# Fitting a minibinder to a DUF2384 protein

How does a small helical protein grip a surface that is part oily, part charged and part bare backbone? Hydrophobic groups favor burial, but burying a polar group costs it water that a partner must replace. This site mixes all three, across helices, a loop and the C-terminal tail of a DUF2384 domain-containing protein from the Bacteroidota/Chlorobiota group.

Target sequence: MNYASWDLSTAAAKISKGLPLRILTDIQKRLELSNTELAEAISIPVRTLARRRNEKRLSPTESERAWRIARLIDRAAEVLGGEEKARKWMKGPNYALGNVSPIEMAKTEPGTEIVEQLLGQIEHGIPV

Starting binder: MLTLEEKFEEQFKKVYNIMKKRGYSEKERKFYAHMFAYEQSFKYDATDEELEILKKKVEKYAQ

A model of the two together, with the target as the first chain:
Amino acid sequence: MNYASWDLSTAAAKISKGLPLRILTDIQKRLELSNTELAEAISIPVRTLARRRNEKRLSPTESERAWRIARLIDRAAEVLGGEEKARKWMKGPNYALGNVSPIEMAKTEPGTEIVEQLLGQIEHGIPV
Amino acid sequence: MLTLEEKFEEQFKKVYNIMKKRGYSEKERKFYAHMFAYEQSFKYDATDEELEILKKKVEKYAQ
Repeated sequence: MNYASWDLSTAAAKISKGLPLRILTDIQKRLELSNTELAEAISIPVRTLARRRNEKRLSPTESERAWRIARLIDRAAEVLGGEEKARKWMKGPNYALGNVSPIEMAKTEPGTEIVEQLLGQIEHGIPV
Repeated sequence: MLTLEEKFEEQFKKVYNIMKKRGYSEKERKFYAHMFAYEQSFKYDATDEELEILKKKVEKYAQ
């Protein structure tokens, strides 16, 4: 899916309604995450993740966390030119981020913005 | 068509000169130039071994 293509008003509306569980499956598959790693990436307990399997939608808070990760994966794949390149980049420690991985940075909204800016710098080949 | 090494060198020079115009020290210029060249290399078809070599160049100038 292309989560990065949503304008902010569309994203806000969908997040407030709760995103379907498919976004978690998308993230897990694209980044090749275990269930434990997936739960950590979206900052929920593993048992909460297991419980969501019986529900139709994520909570709004869980949806926002999942959307942050999913849109970064989309942007990374677009900027770097492939899913494998995006996966390696998202998961590896990064000196531009102080030796923190992009997926770890994305646990907060300010960290997500830093990753977005880094991807923009990579896309254009120009530091801020 | 540029090789990986030529693409890395071109990106290095570009960022180095930008940082020079901004008044950064020689050490800082080299650090940022290597760092951004490494990040750019993910866009290229670099092997895991080639990426590791570029990463070590960044480590060299991070200190």

Every structure and every change in binding described here is computed, and none has been checked by measurement.

The binder has 63 residues and three helices; residues numbered above 63 are the target's. Each step edits the parent sequence, meaning the best design so far, and is compared with it.

## 1. Lysine 55 to histidine

Binder Lys55, in helix 3, grazes the target's Tyr95. How would you rate histidine here?

Prediction: Neutral, most likely. His55 rests against Tyr95, while binder Ile18 loses contact with Pro127. The changes may offset each other, and the parent sequence stays.

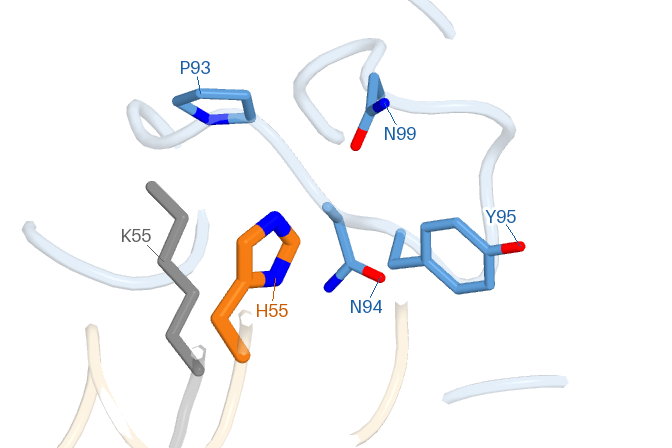
Lysine 55 to histidine near Pro93, Tyr95 and Asn99, with the old side chain gray, the new one orange and target residues blue. Here and below, any dashes link polar atoms that lie close in one sampled model; the discussion ignores those that don't recur across predictions.

## 2. Tyrosine 44 to asparagine

Binder Tyr44, in the loop after helix 2, only brushes the target's Lys85. Briefly, what does asparagine do to binding?

Prediction: It impairs it. No reliable bound arrangement emerges. So faint a contact hardly explains the loss; perhaps the ring supports the binder's own fold.

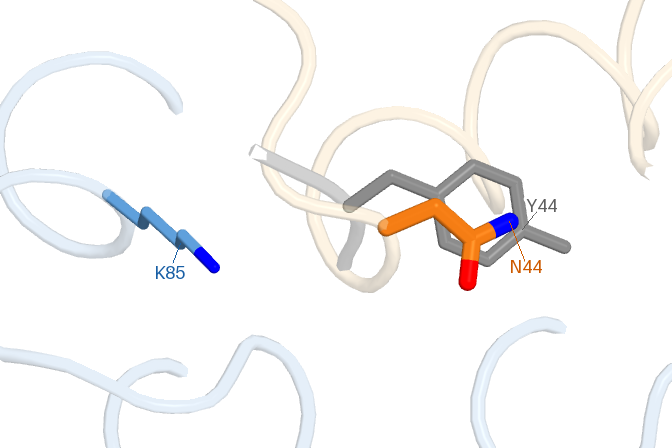
Tyrosine 44 to asparagine beside target Lys85.

## 3. Phenylalanine 42 to glutamate

Binder Phe42, in helix 2, lies against the target's Leu80 and Trp89. Could glutamate give a tighter hold?

Prediction: No, a looser one. The binder's placement becomes uncertain, probably because a carboxylate pays heavily to leave water for this hydrophobic patch.

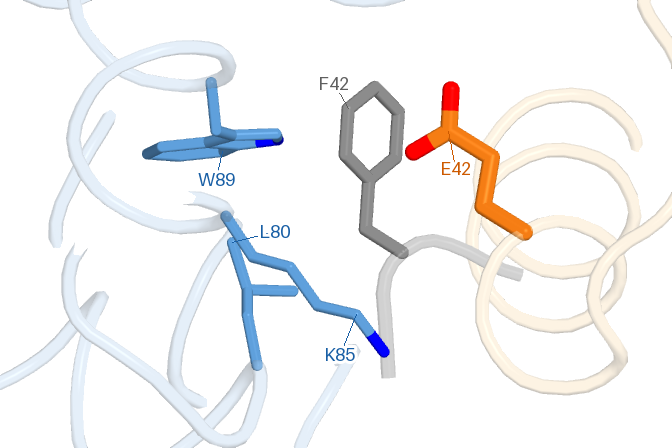
Phenylalanine 42 to glutamate near target Leu80, Lys85 and Trp89.

## 4. Arginine 22 to leucine and glutamate 39 to tryptophan

Binder Arg22, in helix 1, hydrogen-bonds to the backbone of Pro127 and Val128. Glu39, in helix 2, bonds to the target's Trp89 and Asn94 and touches Ile122. Is this variant a better binder than the parent sequence?

Prediction: No, a poorer one, with no dependable docking. Leucine's side chain cannot donate hydrogen bonds, and tryptophan may crowd position 39, but we cannot separate their effects.

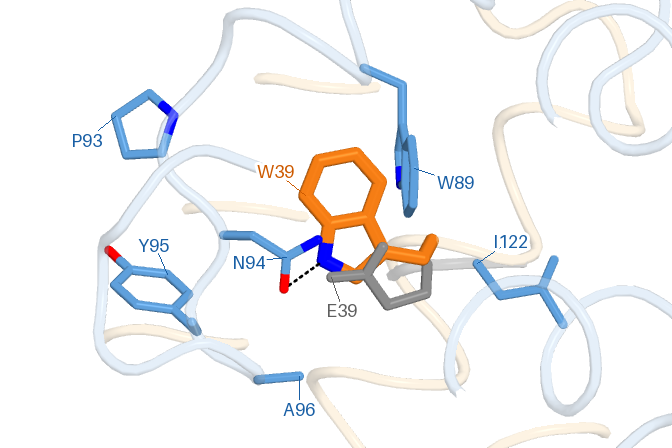
Glutamate 39 to tryptophan near target Trp89, Asn94 and Ile122.

## 5. Lysine 43 to tyrosine and aspartate 48 to glutamate

Binder Lys43, ending helix 2, touches Leu80 and Ile122 and hydrogen-bonds to the backbone of Glu123; its own backbone bonds to the target's Lys85. Asp48, in helix 3, forms a salt bridge with the target's Lys88. What do these edits do to binding?

Prediction: They impair it, leaving the complex ill defined. Glutamate keeps the charge, so the lost lysine is the likelier cause, though the pair cannot establish that.

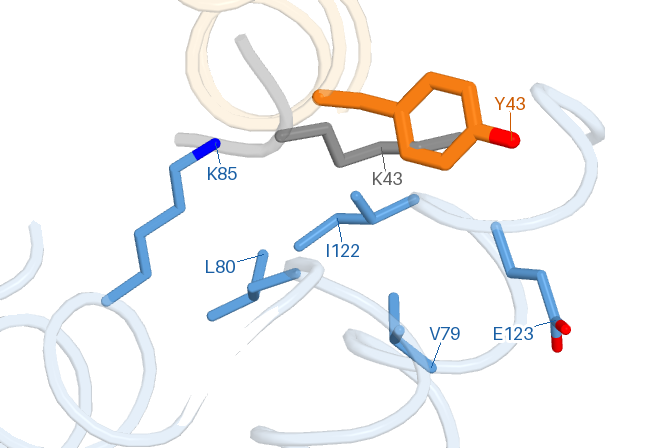
Lysine 43 to tyrosine near target Leu80, Lys85, Ile122 and Glu123.

## 6. Glutamate 52 to lysine

Binder Glu52, in helix 3, makes no lasting target contact. If we ordered the lysine variant, should we expect better or worse binding?

Prediction: Neither, about the same. Lys52 also stays clear of the target, which probably makes the charge reversal immaterial. The starting design remains the parent sequence.

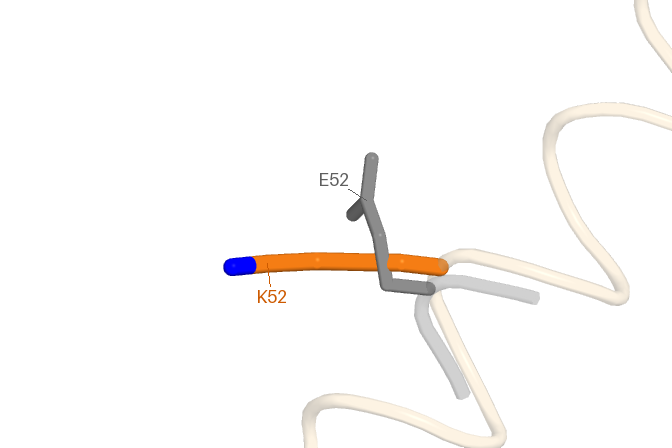
Glutamate 52 to lysine, with no target residue close enough to draw.

## 7. Phenylalanine 36 to methionine

Binder Phe36, in helix 2, leans on the target's Gln121 and Pro127. How would you rate methionine?

Prediction: Strongly beneficial, most likely. Met36 keeps those contacts and adds Gly125, although binder Ile18 leaves Pro127. A flexible hydrophobic chain may follow the tail's contour better than a rigid ring. This becomes the parent sequence.

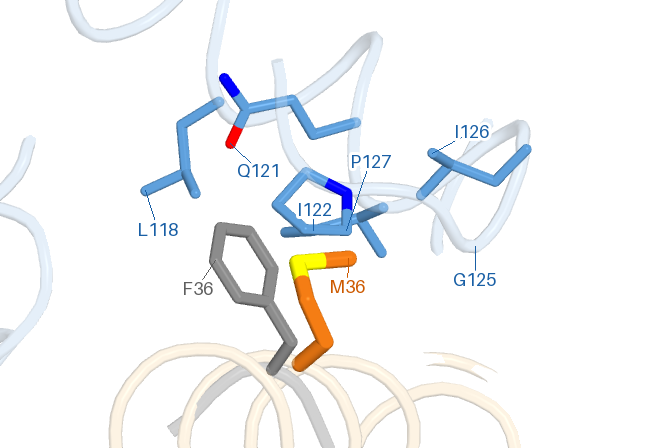
Phenylalanine 36 to methionine near target Gln121, Gly125 and Pro127.

## 8. Glutamine 40 to glycine

Binder Gln40, in helix 2, presses against the target's Ile122 and hydrogen-bonds to its backbone. In brief, what does glycine do to binding?

Prediction: It weakens it. Gly40 scarcely reaches Ile122. The lost bond and packing probably both matter, and glycine also tends to destabilize helices.

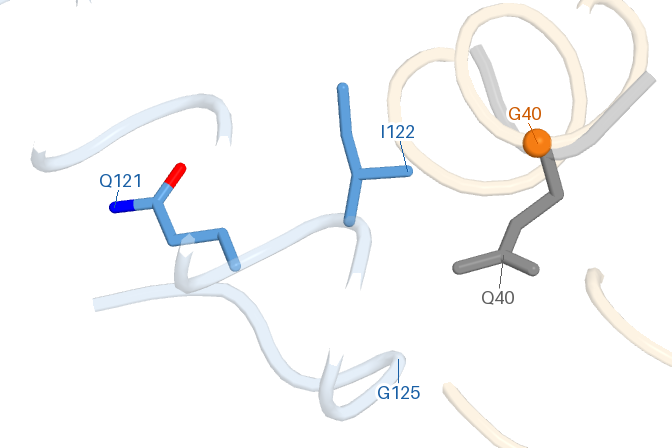
Glutamine 40 to glycine near target Gln121, Ile122 and Gly125.

## 9. Lysine 43 to leucine

Binder Lys43 now lies against Val79 and Leu80 and hydrogen-bonds to the backbone of Ile122 and Glu123, while its own backbone bonds to Lys85. Could leucine tighten the hold?

Prediction: No, the hold is far looser. Leu43 retains Leu80 and the Lys85 bond but loses the rest. Ile122 and Glu123 sit near a helix's C-terminal end, where exposed carbonyls plausibly favor lysine's positive tip.

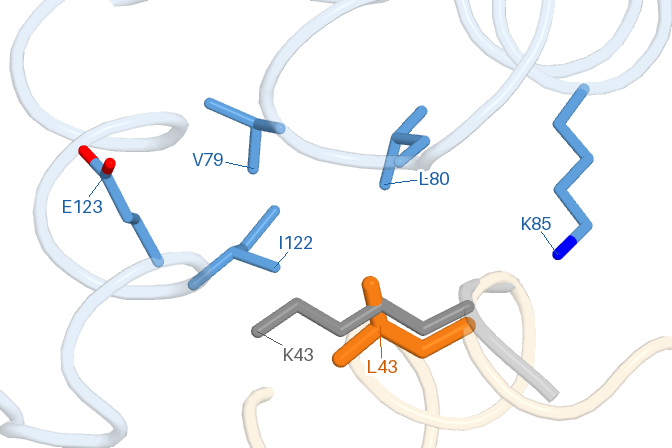
Lysine 43 to leucine near target Val79, Leu80, Ile122 and Glu123.

## 10. Lysine 43 to glutamate

The same binder lysine spans the target's Leu80 and the Ile122 and Glu123 backbone. Does glutamate make a better binder?

Prediction: No, a much poorer one, without a trustworthy binding mode. A carboxylate cannot donate to carbonyl oxygens and probably repels them.

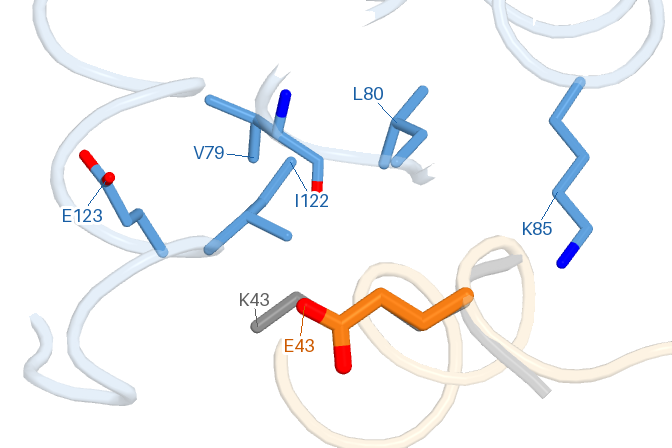
Lysine 43 to glutamate near target Leu80, Ile122 and Glu123.

## 11. Lysine 43 to histidine

Histidine, like binder Lys43, can donate hydrogen bonds of the kind made to the Ile122 and Glu123 backbone. What does this edit do to binding?

Prediction: It impairs it severely, and the docking is again unresolved. Histidine is shorter and mostly uncharged. Together, the variants suggest that this position needs both reach and positive charge, so Lys43 stays.

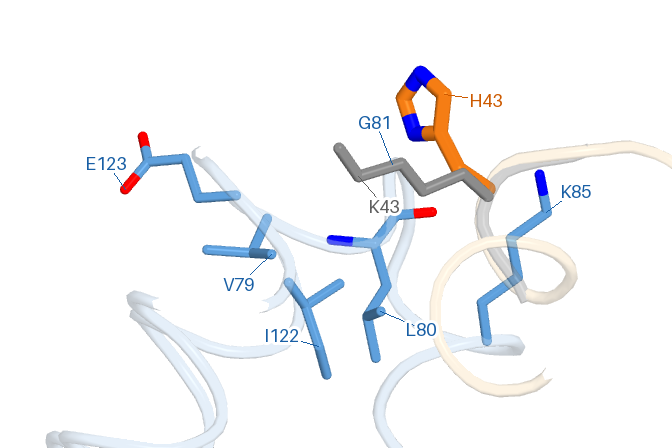
Lysine 43 to histidine near target Val79, Leu80, Ile122 and Glu123.

## 12. Lysine 55 to tyrosine

In the current parent sequence, binder Lys55 rests on the target's Tyr95. Would a tyrosine variant bind better or worse?

Prediction: About the same. Tyr55 touches Asn94 and Tyr95 and hydrogen-bonds to Asn99, yet the added contacts bring no clear gain. As with histidine, the position seems tolerant, and the edit is not kept.

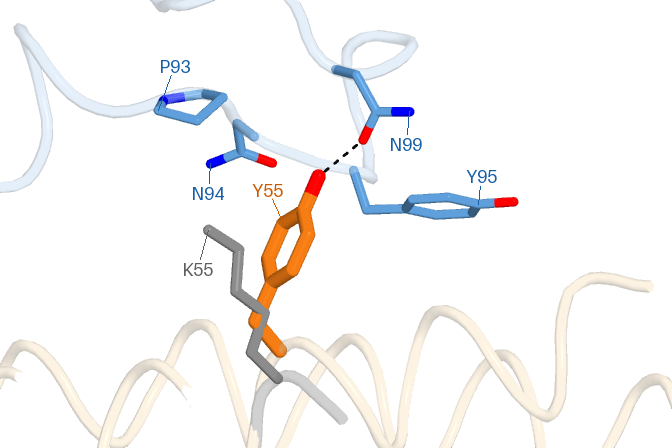
Lysine 55 to tyrosine near target Asn94, Tyr95 and Asn99.

## 13. Glutamate 39 to asparagine

Binder Glu39 hydrogen-bonds to the target's Trp89 and Asn94 and contacts Ile122. How would you rate asparagine?

Prediction: Highly beneficial, most likely. Asn39 keeps the same partners, so a shorter, neutral amide may supply the bonds without the cost of burying a charge. Elsewhere, binder Lys14 gains bonds to the His124 and Gly125 backbone, and Ile18 regains Pro127 as Met36 leaves it. This becomes the parent sequence.

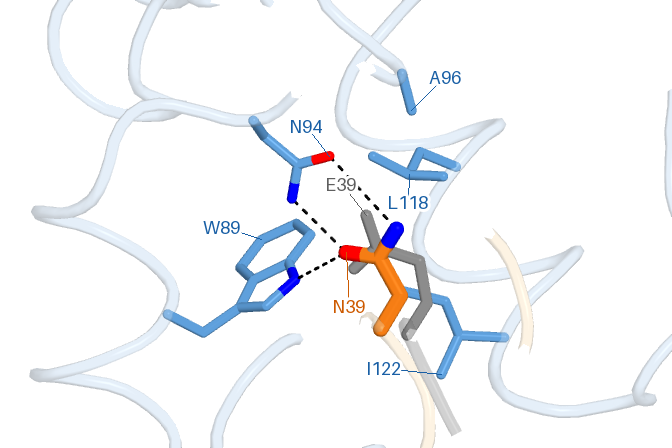
Glutamate 39 to asparagine near target Trp89, Asn94 and Ile122.

## 14. Arginine 22 to histidine

Binder Arg22 hydrogen-bonds to the backbone of Pro127 and Val128, at the tip of the target's tail. Briefly, histidine and binding?

Prediction: Binding suffers. His22 makes no stable target contact, and binder Met36 slips off Gly125 and Ile126, among other shifts. Arginine's long, positive side chain probably pins the tail, which also fits the leucine result in step 4.

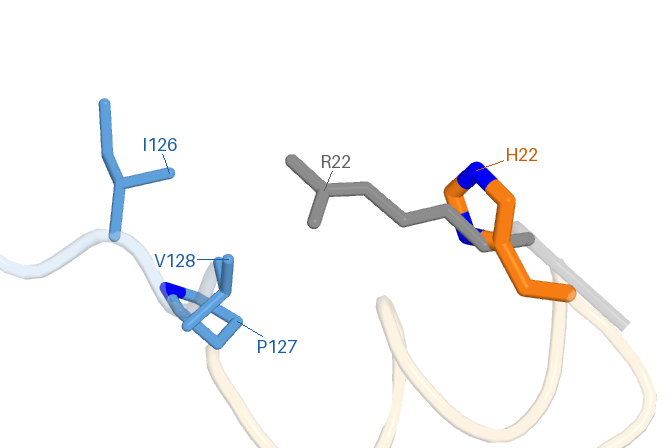
Arginine 22 to histidine near target Ile126, Pro127 and Val128.

## 15. Lysine 14 to phenylalanine and aspartate 45 to serine

Binder Lys14, in helix 1, touches Gly125 and bonds to the backbone there and at His124. Asp45, in the loop, forms a salt bridge with the target's Lys85. Could these edits give a tighter hold?

Prediction: No, the hold stays similar. Phe14 only skims Gly125 and Ile126, while Ser45 hydrogen-bonds to Lys85. Neither original interaction looks essential, though the edits could mask each other. The parent sequence stays.

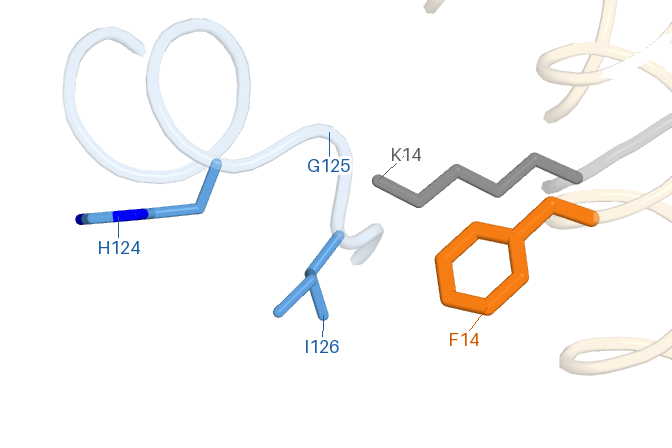
Lysine 14 to phenylalanine near target His124, Gly125 and Ile126.

## 16. Glutamine 11 to lysine and methionine 35 to serine

Binder Gln11, in helix 1, now just brushes Gly125. Met35, in helix 2, lies against the target's Tyr95 and Ala96. Is this variant the better binder?

Prediction: Yes, it is. Lys11 has no persistent target contact, Ser35 grazes Ala96, and binder Lys14 loses its backbone bonds, so the contacts do not explain the gain. Neither edit can be credited alone, and both enter the parent sequence.

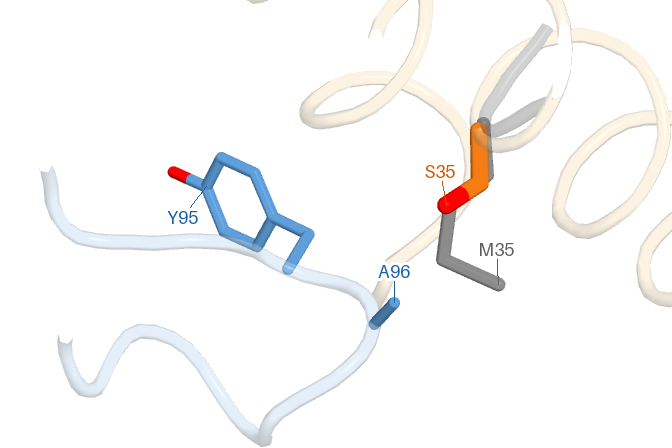
Methionine 35 to serine near target Tyr95 and Ala96.

## 17. Isoleucine 18 to valine and valine 58 to serine

Binder Ile18, in helix 1, sits against the target's Pro127, and Val58, in helix 3, against Tyr95. What do these edits do to binding?

Prediction: They impair it greatly. Val18 leaves Pro127 and barely reaches Ile126, while Ser58 still meets Tyr95. Contacts along the tail rearrange, and binder Arg22 loses its bond to Val128. Reduced hydrophobic bulk at either position could be responsible.

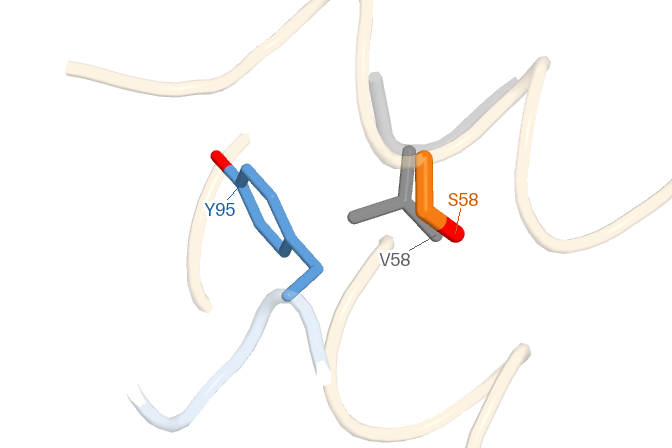
Valine 58 to serine beside target Tyr95.

## 18. Aspartate 48 to tryptophan

Binder Asp48 pairs with the target's Lys88 in a salt bridge. Would a tryptophan variant bind better or worse?

Prediction: Much worse. Trp48 lies against Lys88 without balancing its charge. Amid other shifts, binder Ile18 loses Pro127, and Lys55 loses Pro93 and Tyr95. Both the missing bridge and the ring's bulk may contribute.

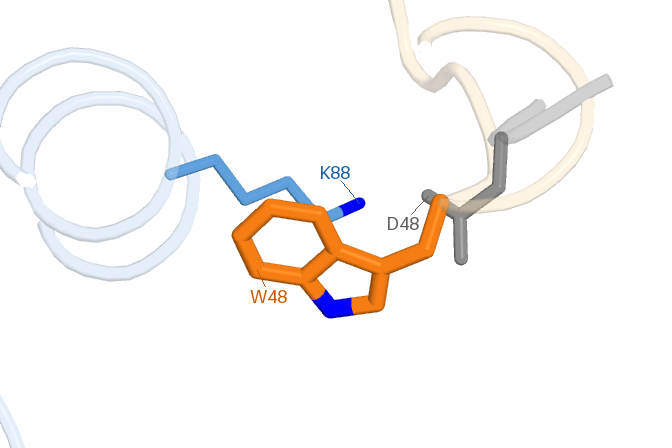
Aspartate 48 to tryptophan beside target Lys88.

## 19. Glutamate 59 to lysine

Binder Glu59, in helix 3, touches the target's Tyr95 and hydrogen-bonds to it. How would you rate lysine?

Prediction: Neutral, most likely. Lys59 keeps the packing without the bond, suggesting that the bond contributes little. The parent sequence stays.

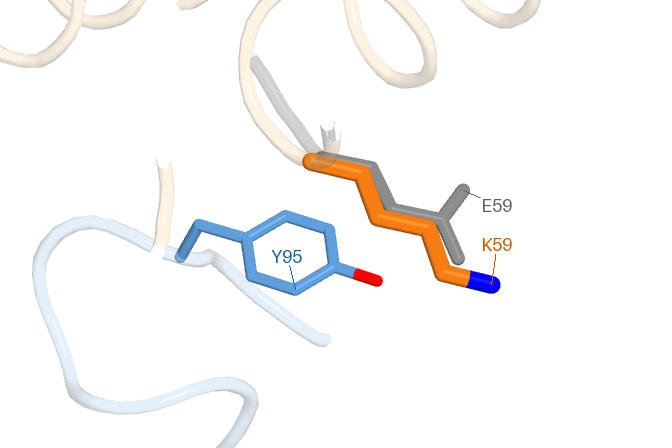
Glutamate 59 to lysine beside target Tyr95.

## What this target wants

The best design comes from step 16 and carries Lys11, Ser35, Met36 and Asn39. It is predicted to bind far better than the starting design, through a confidently modelled interface.

Final binder: MLTLEEKFEEKFKKVYNIMKKRGYSEKERKFYAHSMAYNQSFKYDATDEELEILKKKVEKYAQ

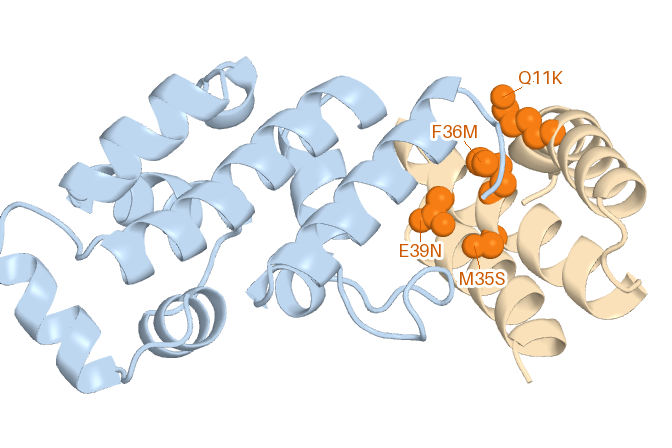
The whole final complex, with the target pale blue, the binder pale orange and side chains that differ from the start as orange spheres.

The predictions favor an interface centered on binder helix 2: flexible, hydrophobic Met36 against the target's tail, neutral Asn39 bonding to Trp89 and Asn94, Gln40 reaching the Ile122 backbone, and aromatic Phe42 over Leu80 and Trp89. Position 43 wants lysine, with its length and positive tip.

On either side, they favor hydrophobic Val15, Ile18 and Met19 around the target's Pro127, Arg22 holding the tail's backbone, and Asp48 opposite Lys88. Helix 3 covers Tyr95, but binder positions 55 and 59 tolerate the changes tried, as does the noncontacting position 52.

The predictions argue against an acid at binder positions 39, 42 or 43, glycine at 40, histidine at 22, tryptophan at 48, asparagine in place of Tyr44, and shrinking 18 and 58 together. They favor side chains matched to the target's local shape and charge over those that merely add contacts.